Antibody recognition of a mixed-charge surface on a bacterial SRPBCC family protein

A surface that mixes acids, bases and exposed hydrophobic side chains poses a chemical problem for any binder: each polar group it covers gives up water and needs a new partner in return. The target here, a bacterial SRPBCC family protein, presents such a surface across its helices, strands and loops. The binder is an antibody Fv, made of heavy-chain and light-chain variable domains.

Target sequence: MTITVSEEINAPREHIWNIITDIDSWADTISGIVSIEVIDRPDTGLVGMKWREKRVLFGKEAVETMWISAAEPNSWYETTAENHGAVYSTRVSLDDSNHKVILTMSFSATPTTLISKIMSLMSFMFNGTLRKMLQNDLADIRKIAEIR

Starting design: VH: QVQLQQSDAELVKPGASVKISCKASGYTFTRYNMHWAKQKPEQGLEWIGYIIPSYGETKYNEKFKGKATLTADKSSSTAYMQLNSLTSEDSAVYFCKRRKFGHWGQGTTLTVSS VL: DIQMTQSPASLSVSVGETVTITCRASENINNRLAWYQQKQGKSPQLLVYAAKILADGVPSRFSGSGSGTQYSLKINSLQSEDFGSYYCQHDDPTALTFGGGTRLEIK

Modelled complex:
């Protein structure tokens, strides 16, 4: 299951990159994030950054532990979360198009147990809500990027 | 537990400046922007602006540009708001708060009186 | 800039009644709205965030609702401790915007 959303941002690529990788500002940049608790911070680069992220999902607070599993500076990074029986990945990427920058988020879930594979067949019922959440996250990032 | 402790009430003369402090504890100070709000007696709340403690970057409500100056000291986990050229219109209670939910300082009363 | 219009400005009611306070945003705010209660001389206290999530320790007689540009705080079976001022607040990454407030007075 994959959900992809994009936003065109009128700001320099490097500026957008700094915003989307600045974990210390995420809770204030992204309205959907209630709080961030950093667990591990790598000595260099992004890979290995690990945090707990609290959000409001489906009318309730939810907490996930996430980490950056791969990255290419100024281009993309990938976050991973594991929740009993599934691996969740989000690819966050920047592309140039017609003198503007396209920020794309691609969320995917890969079930790893039989129970989670059965539950993934039900996921289409929630895709609209998840897409809206991701779209709202991108809108927040665009606002910040275009005025800071 | 998150706590925002503000400095004591101030009584000052017109034309003076004042600096109000907001000391944060119970969380990582650099992870959250610090907002400030003004409340005149028996009136509503006005947003003044915020500071990003990690970078010292600020954003102001246009009404308060030139009136308020926001700073932060990471080593003491303290945010500051300086108010300049005080008039009686600046008499109010001033609050610091975090954006995310329910974390307000106790307020600092400023009285500008000749 | 987003404007928040809160009504009524004041309300005088009896204990046991049901009260509804409304807040209208000048554009869609995607449920990014909080409600606060403020007693005289105190800092505001969070009642509701994300339009409808009740904060910890807040009595269930309080509820938030709405979407888009229209939001409401409802107080069922009003208690004497509920008098005070109420504010809505839009929660945006670039600014905070407060409603004008509602003074709730007990008859």
């Amino acid at each position: 299951m994959t959900i992809t959303v994009s936003e065109e941002i009128n700001a320099p690529r490097e500026h957008i990159w700094n915003i989307i990788t600045d974990i210390d500002s995420w809770a204030d940049t992204i309205s959907g994030i209630v709080s961030i608790e950093v667990i591990d911070r790598p000595d260099t680069g992004l890979v290995g950054m690990k945090w707990r992220e609290k959000r409001v999902l489906f009318g309730k607070e939810a907490v996930e532990t996430m980490w950056i599993s791969a990255a290419e500076p100024n281009s993309w990074y990938e976050t991973t979360a594991e929740n009993h029986g599934a691996v969740y990945s989000t690819r966050v990427s920047l592309d140039d198009s017609n003198h503007k920058v396209i920020l794309t988020m691609s969320f995917s879930a890969t079930p790893t147990t039989l129970i989670s594979k059965i539950m993934s067949l039900m996921s289409f019922m929630f895709n609209g809500t998840l897409r809206k959440m991701l779209q709202n996250d991108l809108a927040d990032i665009r606002k910040i990027a275009e005025i800071r | 537990q998150v706590q925002l402790q503000q400095s004591d009430a101030e009584l000052v003369k017109p034309g003076a400046s004042v600096k109000i402090s907001c000391k944060a504890s119970g969380y990582t100070f650099t992870r959250y922007n610090m907002h400030w709000a003004k409340q005149k007696p028996e009136q509503g709340l006005e947003w003044i602006g915020y500071i990003i403690p990690s970078y010292g970057e600020t954003k102001y409500n246009e009404k308060f540009k030139g009136k308020a100056t926001l700073t932060a000291d990471k080593s003491s986990s303290t945010a500051y708001m300086q108010l300049n050229s005080l008039t009686s219109e600046d008499s109010a209670v001033y609050f610091c708060k975090r954006r995310k939910f329910g974390h307000w300082g106790q307020g600092t009363t400023l009285t500008v009186s000749s | 800039d987003i404007q928040m219009t809160q009504s009524p400005a004041s309300l005088s009611v009896s204990v046991g009644e049901t009260v509804t306070i409304t807040c209208r945003a000048s554009e869609n705010i995607n449920n990014r709205l909080a409600w606060y209660q403020q007693k005289q001389g105190k800092s505001p206290q969070l009642l509701v965030y994300a339009a409808k999530i009740l904060a910890d320790g807040v009595p269930s007689r309080f509820s938030g609702s709405g979407s888009g540009t229209q939001y409401s705080l409802k107080i069922n079976s009003l208690q004497s401790e509920d008098f005070g001022s109420y504010y809505c607040q839009h929660d945006d990454p670039t600014a905070l915007t407060f409603g004008g407030g509602t003074r709730l007075e007990i008859k």

All structures and binding effects described here are predicted by computation, and none is measured in the laboratory. Residues are numbered sequentially along each chain, without a standard antibody scheme. Each trial is compared with the parent sequence, meaning the best design so far.

In the starting model, CDR-H1 and CDR-H2 face the target acids D22, D24 and D28, while CDR-H3 lies along the target segment from A27 to V34. The light chain reaches target V56 and E61 on one side and a helix bearing target D140, K143, I144 and I147 on the other.

The first trial makes the heavy-chain edit N33P, and predicted affinity falls sharply. In the parent sequence, this CDR-H1 asparagine rests against target D28 and hydrogen-bonds to it through its backbone. Proline has no amide hydrogen to donate and restricts the shape of the loop, either of which could explain why the variant cannot be placed reliably on the target.

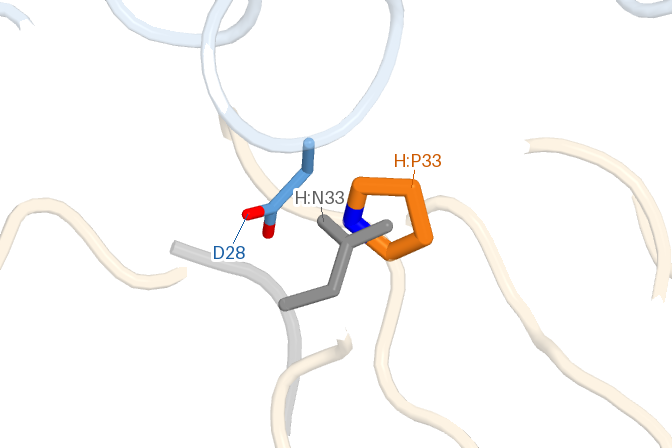
Heavy-chain N33P beside target D28, with the old side chain in gray, the new one in orange and the target in blue, as in all close-ups. Throughout, dashed lines are the polar contacts of just the one model drawn; some don't hold up in repeat predictions, and the text doesn't count them.

Light-chain D92E, in CDR-L3, is expected to give a much weaker binder. The original aspartate forms a salt bridge with target K143, whereas the variant has no well-defined binding geometry. Glutamate keeps the charge and adds only a methylene group, which suggests that the reach of the acid matters here.

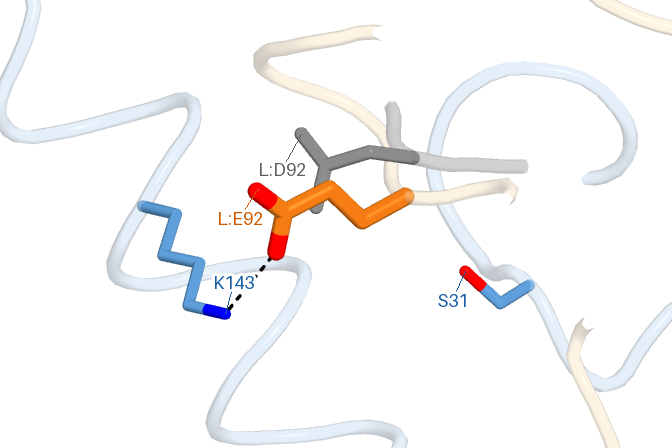
Light-chain D92E with target S31 and K143.

With heavy-chain F101K, predicted affinity drops steeply. The CDR-H3 phenylalanine lies against target V34, a natural pairing of nonpolar side chains. Lysine would bring a charge to a valine that cannot compensate for it, a plausible reason why no dependable complex emerges.

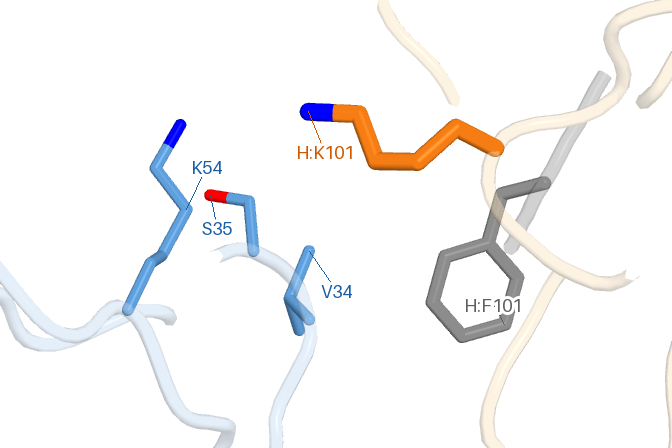
Heavy-chain F101K with target V34, S35 and K54.

The next trial, light-chain Y49E, greatly lowers predicted affinity. This framework tyrosine leans on target E61 and hydrogen-bonds to it. The placement of the variant is uncertain, but glutamate would presumably remove the donor and set one acid against another.

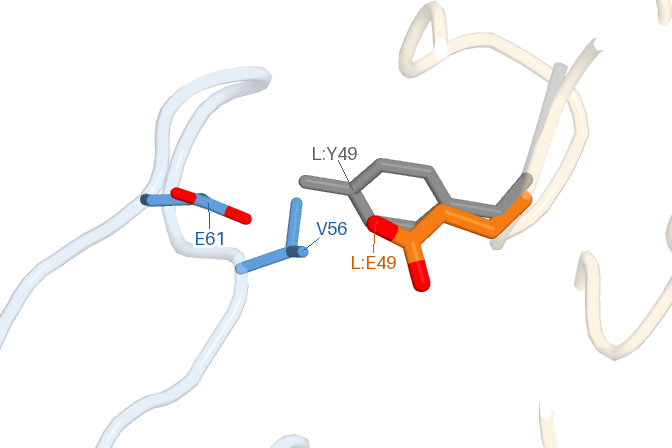
Light-chain Y49E near target V56 and E61.

Heavy-chain Y32T and light-chain Y49W are tried together, and the result is expected to bind far more weakly. In the parent sequence, heavy-chain Y32 only grazes target D24, A27, D28 and I36. Threonine shortens that side chain, while tryptophan replaces the light-chain phenol, the partner of target E61, with a larger ring system lacking the hydroxyl. No trustworthy arrangement is found, and the effects of the two edits cannot be separated.

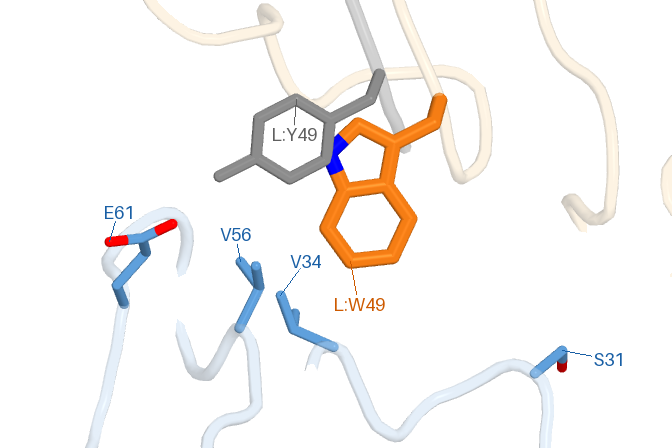
Light-chain Y49W among target S31, V34, V56 and E61.

Light-chain Y49L, made alone, brings a large fall in predicted affinity. Leucine is hydrophobic but offers neither a flat ring nor a side-chain hydrogen bond to target E61, and the complex is again poorly defined. Nonpolar bulk alone appears insufficient here. The starting design remains the parent sequence.

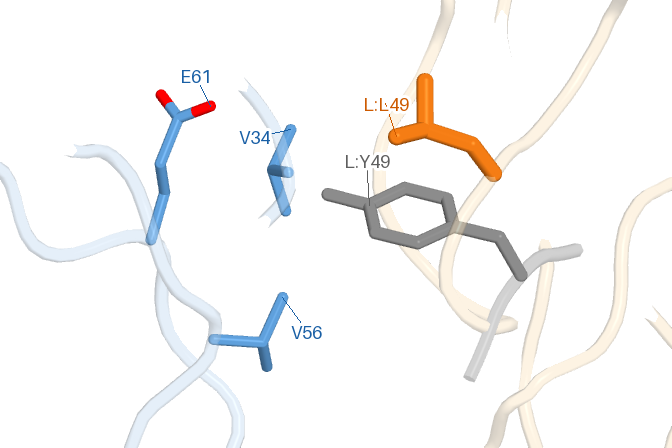
Light-chain Y49L with target V34, V56 and E61.

With heavy-chain S54K, predicted affinity rises. The CDR-H2 serine has no lasting contact with the target, but lysine forms salt bridges with target D22 and D24 and lies against the latter. A long, positive side chain probably helps by reaching acids too distant for serine. The edit is carried forward.

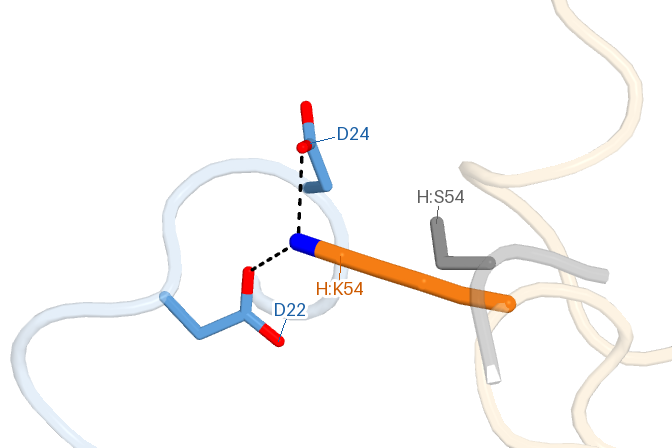
Heavy-chain S54K with target D22 and D24.

The heavy-chain pair R31D and N33S is expected to give a stronger binder. At position 31, arginine touches target D24 and V38 and forms a salt bridge with D24, but sits near the like charge of target R41. Aspartate still touches target D24, now as a like charge itself. At position 33, serine keeps the backbone hydrogen bond to target D28 and adds one from its hydroxyl.

The neighbors also shift. Heavy-chain Y32 settles against target D28, and heavy-chain E57 replaces heavy-chain I52 against target R148. Heavy-chain K54 leaves target D24 and hydrogen-bonds to target S25. A closer fit around target D28 may outweigh the lost salt bridges, although neither edit can be credited alone. Both enter the parent sequence.

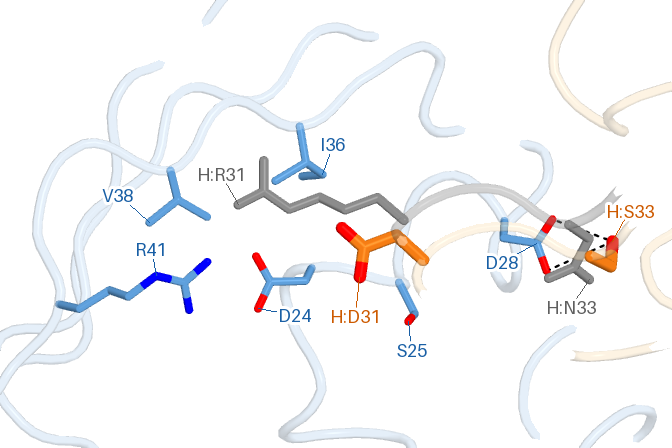
Heavy-chain R31D and N33S with target D24, S25, D28, I36, V38 and R41.

When heavy-chain K54R is combined with light-chain D92T, predicted affinity falls. Arginine reproduces the lysine's salt bridge to target D22 and hydrogen bond to target S25. Threonine removes a like-charge approach to target D140, but gives up the salt bridge to target K143 and only skims the surface. Elsewhere, heavy-chain R99 gains packing against target D28 as heavy-chain Y32 loses it, and heavy-chain K100 loses its bond to the backbone of target S31. The missing salt bridge is a reasonable suspect, though this trial does not isolate it.

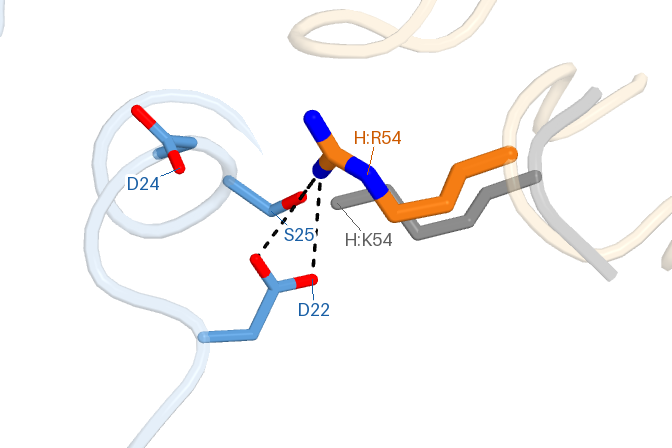
Heavy-chain K54R with target D22, D24 and S25.

Heavy-chain Y32E together with light-chain Y49K yields a much weaker predicted binder. The heavy-chain tyrosine covers target A27 and D28, whereas glutamate scarcely reaches D28. The light-chain lysine forms a salt bridge with target E61, replacing the tyrosine's hydrogen bond to that residue and its contact with target V34. The new charge pair apparently cannot make up for the combined loss of the two rings.

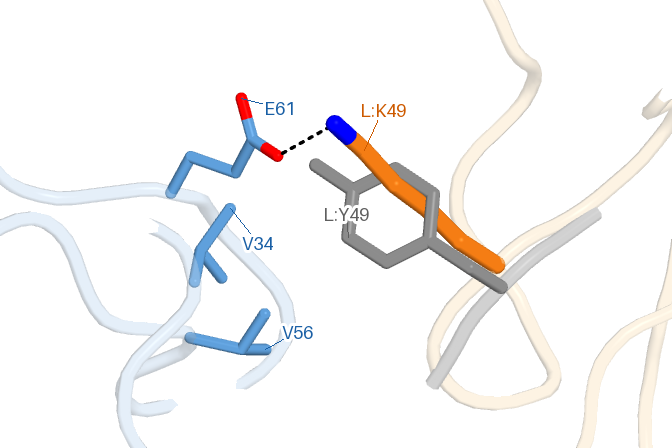
Light-chain Y49K with target V34, V56 and E61.

Heavy-chain K100L causes a steep decline in predicted affinity. This CDR-H3 lysine hydrogen-bonds to the backbone of target A27, I30, S31 and I33, and rests against A27 and S31. An ammonium group suits such a cluster of carbonyl oxygens. Leucine can satisfy none of them, which probably explains why the variant finds no convincing position.

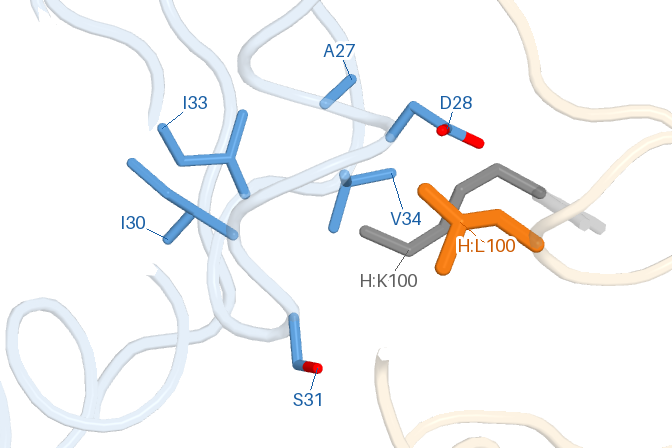
Heavy-chain K100L, superimposed on the pose of the parent sequence, with target A27, D28, I30, S31, I33 and V34.

The following trial, heavy-chain I52F, raises predicted affinity. Isoleucine at this CDR-H2 position no longer has a consistent target partner, while phenylalanine reaches target S25. Heavy-chain D31 also gains a backbone hydrogen bond to that serine. The larger ring seems to fill a gap and may help seat the neighboring loop. It becomes part of the parent sequence.

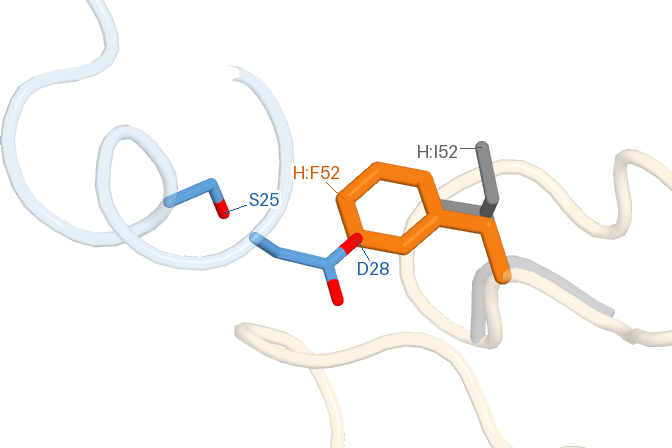
Heavy-chain I52F with target S25 and D28.

Heavy-chain Y50E leaves predicted affinity essentially unchanged. The tyrosine merely brushes target I147, and glutamate makes no persistent contact. There seems to be little interaction to lose, and the parent sequence is retained.

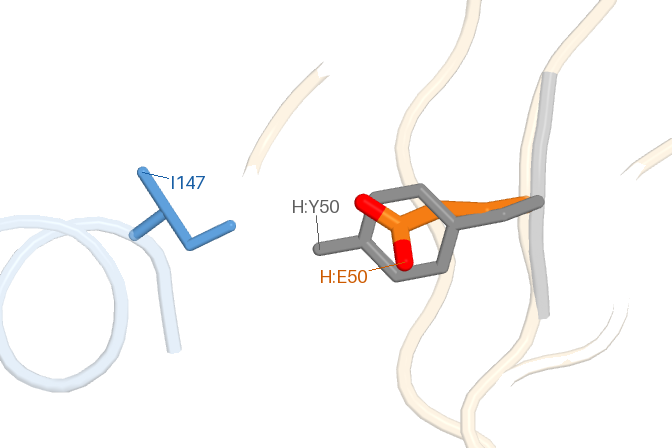
Heavy-chain Y50E near target I147.

With light-chain R32N, the design is expected to bind about as well as before. The CDR-L1 arginine lies against target S31 and forms a salt bridge with target D140. Asparagine keeps only a glancing contact with S31, and heavy-chain K100 loses its packing against target A27. The contacts do not explain this tolerance, although a salt bridge can contribute little once the cost of shedding water is paid. The edit is not adopted.

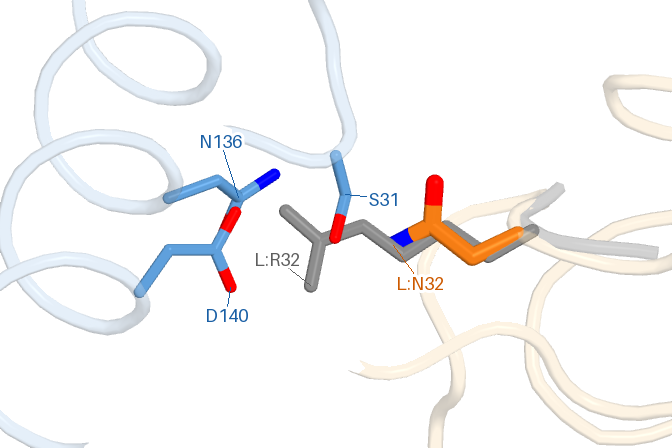
Light-chain R32N with target S31, N136 and D140.

Combining heavy-chain T30G and S33D lowers predicted affinity greatly. Glycine gives up the threonine's marginal contact with target S25 and may loosen the loop. Aspartate keeps the backbone bond to target D28 and gains a salt bridge with target R148, but replaces the serine's hydroxyl bond with a negative charge beside D28. Heavy-chain Y32 also loses contact with target A27, while heavy-chain R99 gains packing against target S31. Repulsion is a plausible cause, though the glycine may share responsibility.

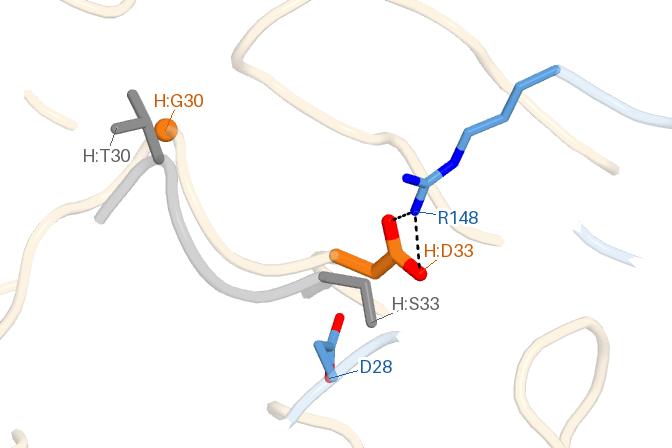
Heavy-chain S33D and T30G with target D28 and R148.

Light-chain I53L has no appreciable effect on predicted affinity. Both isomers touch target V56 and K60, although leucine loses the contact with target E61. Light-chain R32 gains a hydrogen bond to the backbone of target N136, while packing is lost between heavy-chain K100 and target A27, and between light-chain Y49 and target V34. These changes may roughly cancel, and isoleucine stays.

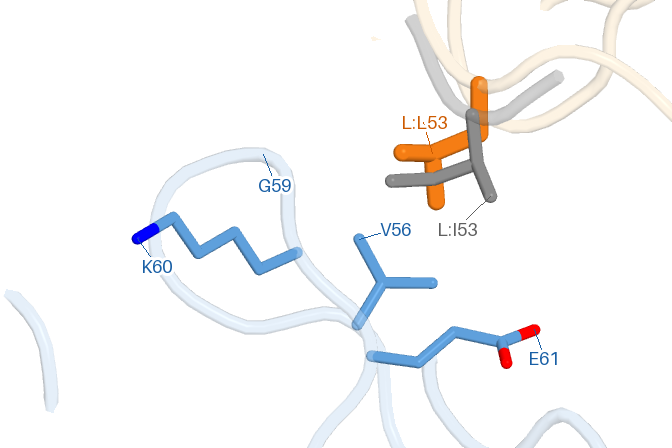
Light-chain I53L with target V56, G59, K60 and E61.

Under heavy-chain K59Y, predicted affinity holds about level. Lysine and tyrosine both rest against target I147, suggesting that an aliphatic stem and an aromatic ring serve similarly here. The parent sequence is unchanged.

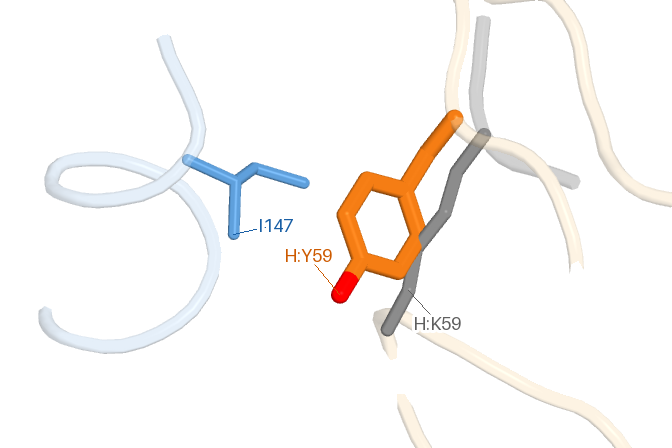
Heavy-chain K59Y beside target I147.

The best design overall carries heavy-chain R31D, N33S, I52F and S54K with the original light chain. It is expected to be a much stronger binder than the starting design, and its interface is modelled with confidence.

Final design: VH: QVQLQQSDAELVKPGASVKISCKASGYTFTDYSMHWAKQKPEQGLEWIGYIFPKYGETKYNEKFKGKATLTADKSSSTAYMQLNSLTSEDSAVYFCKRRKFGHWGQGTTLTVSS VL: DIQMTQSPASLSVSVGETVTITCRASENINNRLAWYQQKQGKSPQLLVYAAKILADGVPSRFSGSGSGTQYSLKINSLQSEDFGSYYCQHDDPTALTFGGGTRLEIK

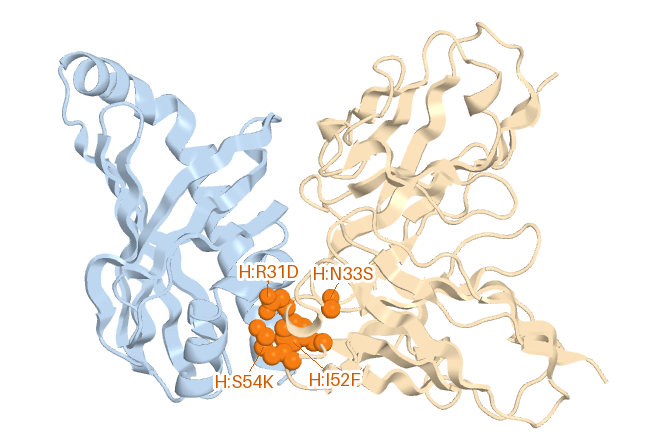
The final complex, with the target in pale blue, the binder in pale orange and the side chains that differ from the start as orange spheres.

The predictions favor an interface anchored by CDR-H3, with lysine at heavy-chain 100 addressing the target's backbone carbonyls and phenylalanine at heavy-chain 101 covering target V34. Heavy-chain R99 adds hydrogen bonds nearby but is untested. They also favor tyrosine at light-chain 49, which supplies both a ring for target V34 and a donor for target E61, and the short acid aspartate at light-chain 92, opposite target K143.

Along the acidic patch, the preferred side chains are a long cation at heavy-chain 54 for target D22 and an aromatic ring at heavy-chain 52 for target S25. A small hydroxyl donor at heavy-chain 33 suits target D28, though it is tested only alongside aspartate at heavy-chain 31. Heavy-chain 50 and 59 and light-chain 32 and 53 each tolerate the one substitute tried.

The predictions argue against proline at heavy-chain 33, a nonpolar residue at heavy-chain 100, a positive charge at heavy-chain 101, a longer acid at light-chain 92 and replacement of light-chain Y49. Paired edits also cast doubt on acids at heavy-chain 32 and 33. On this surface, an added salt bridge appears most useful where it leaves the existing hydrogen bonds and aromatic contacts intact.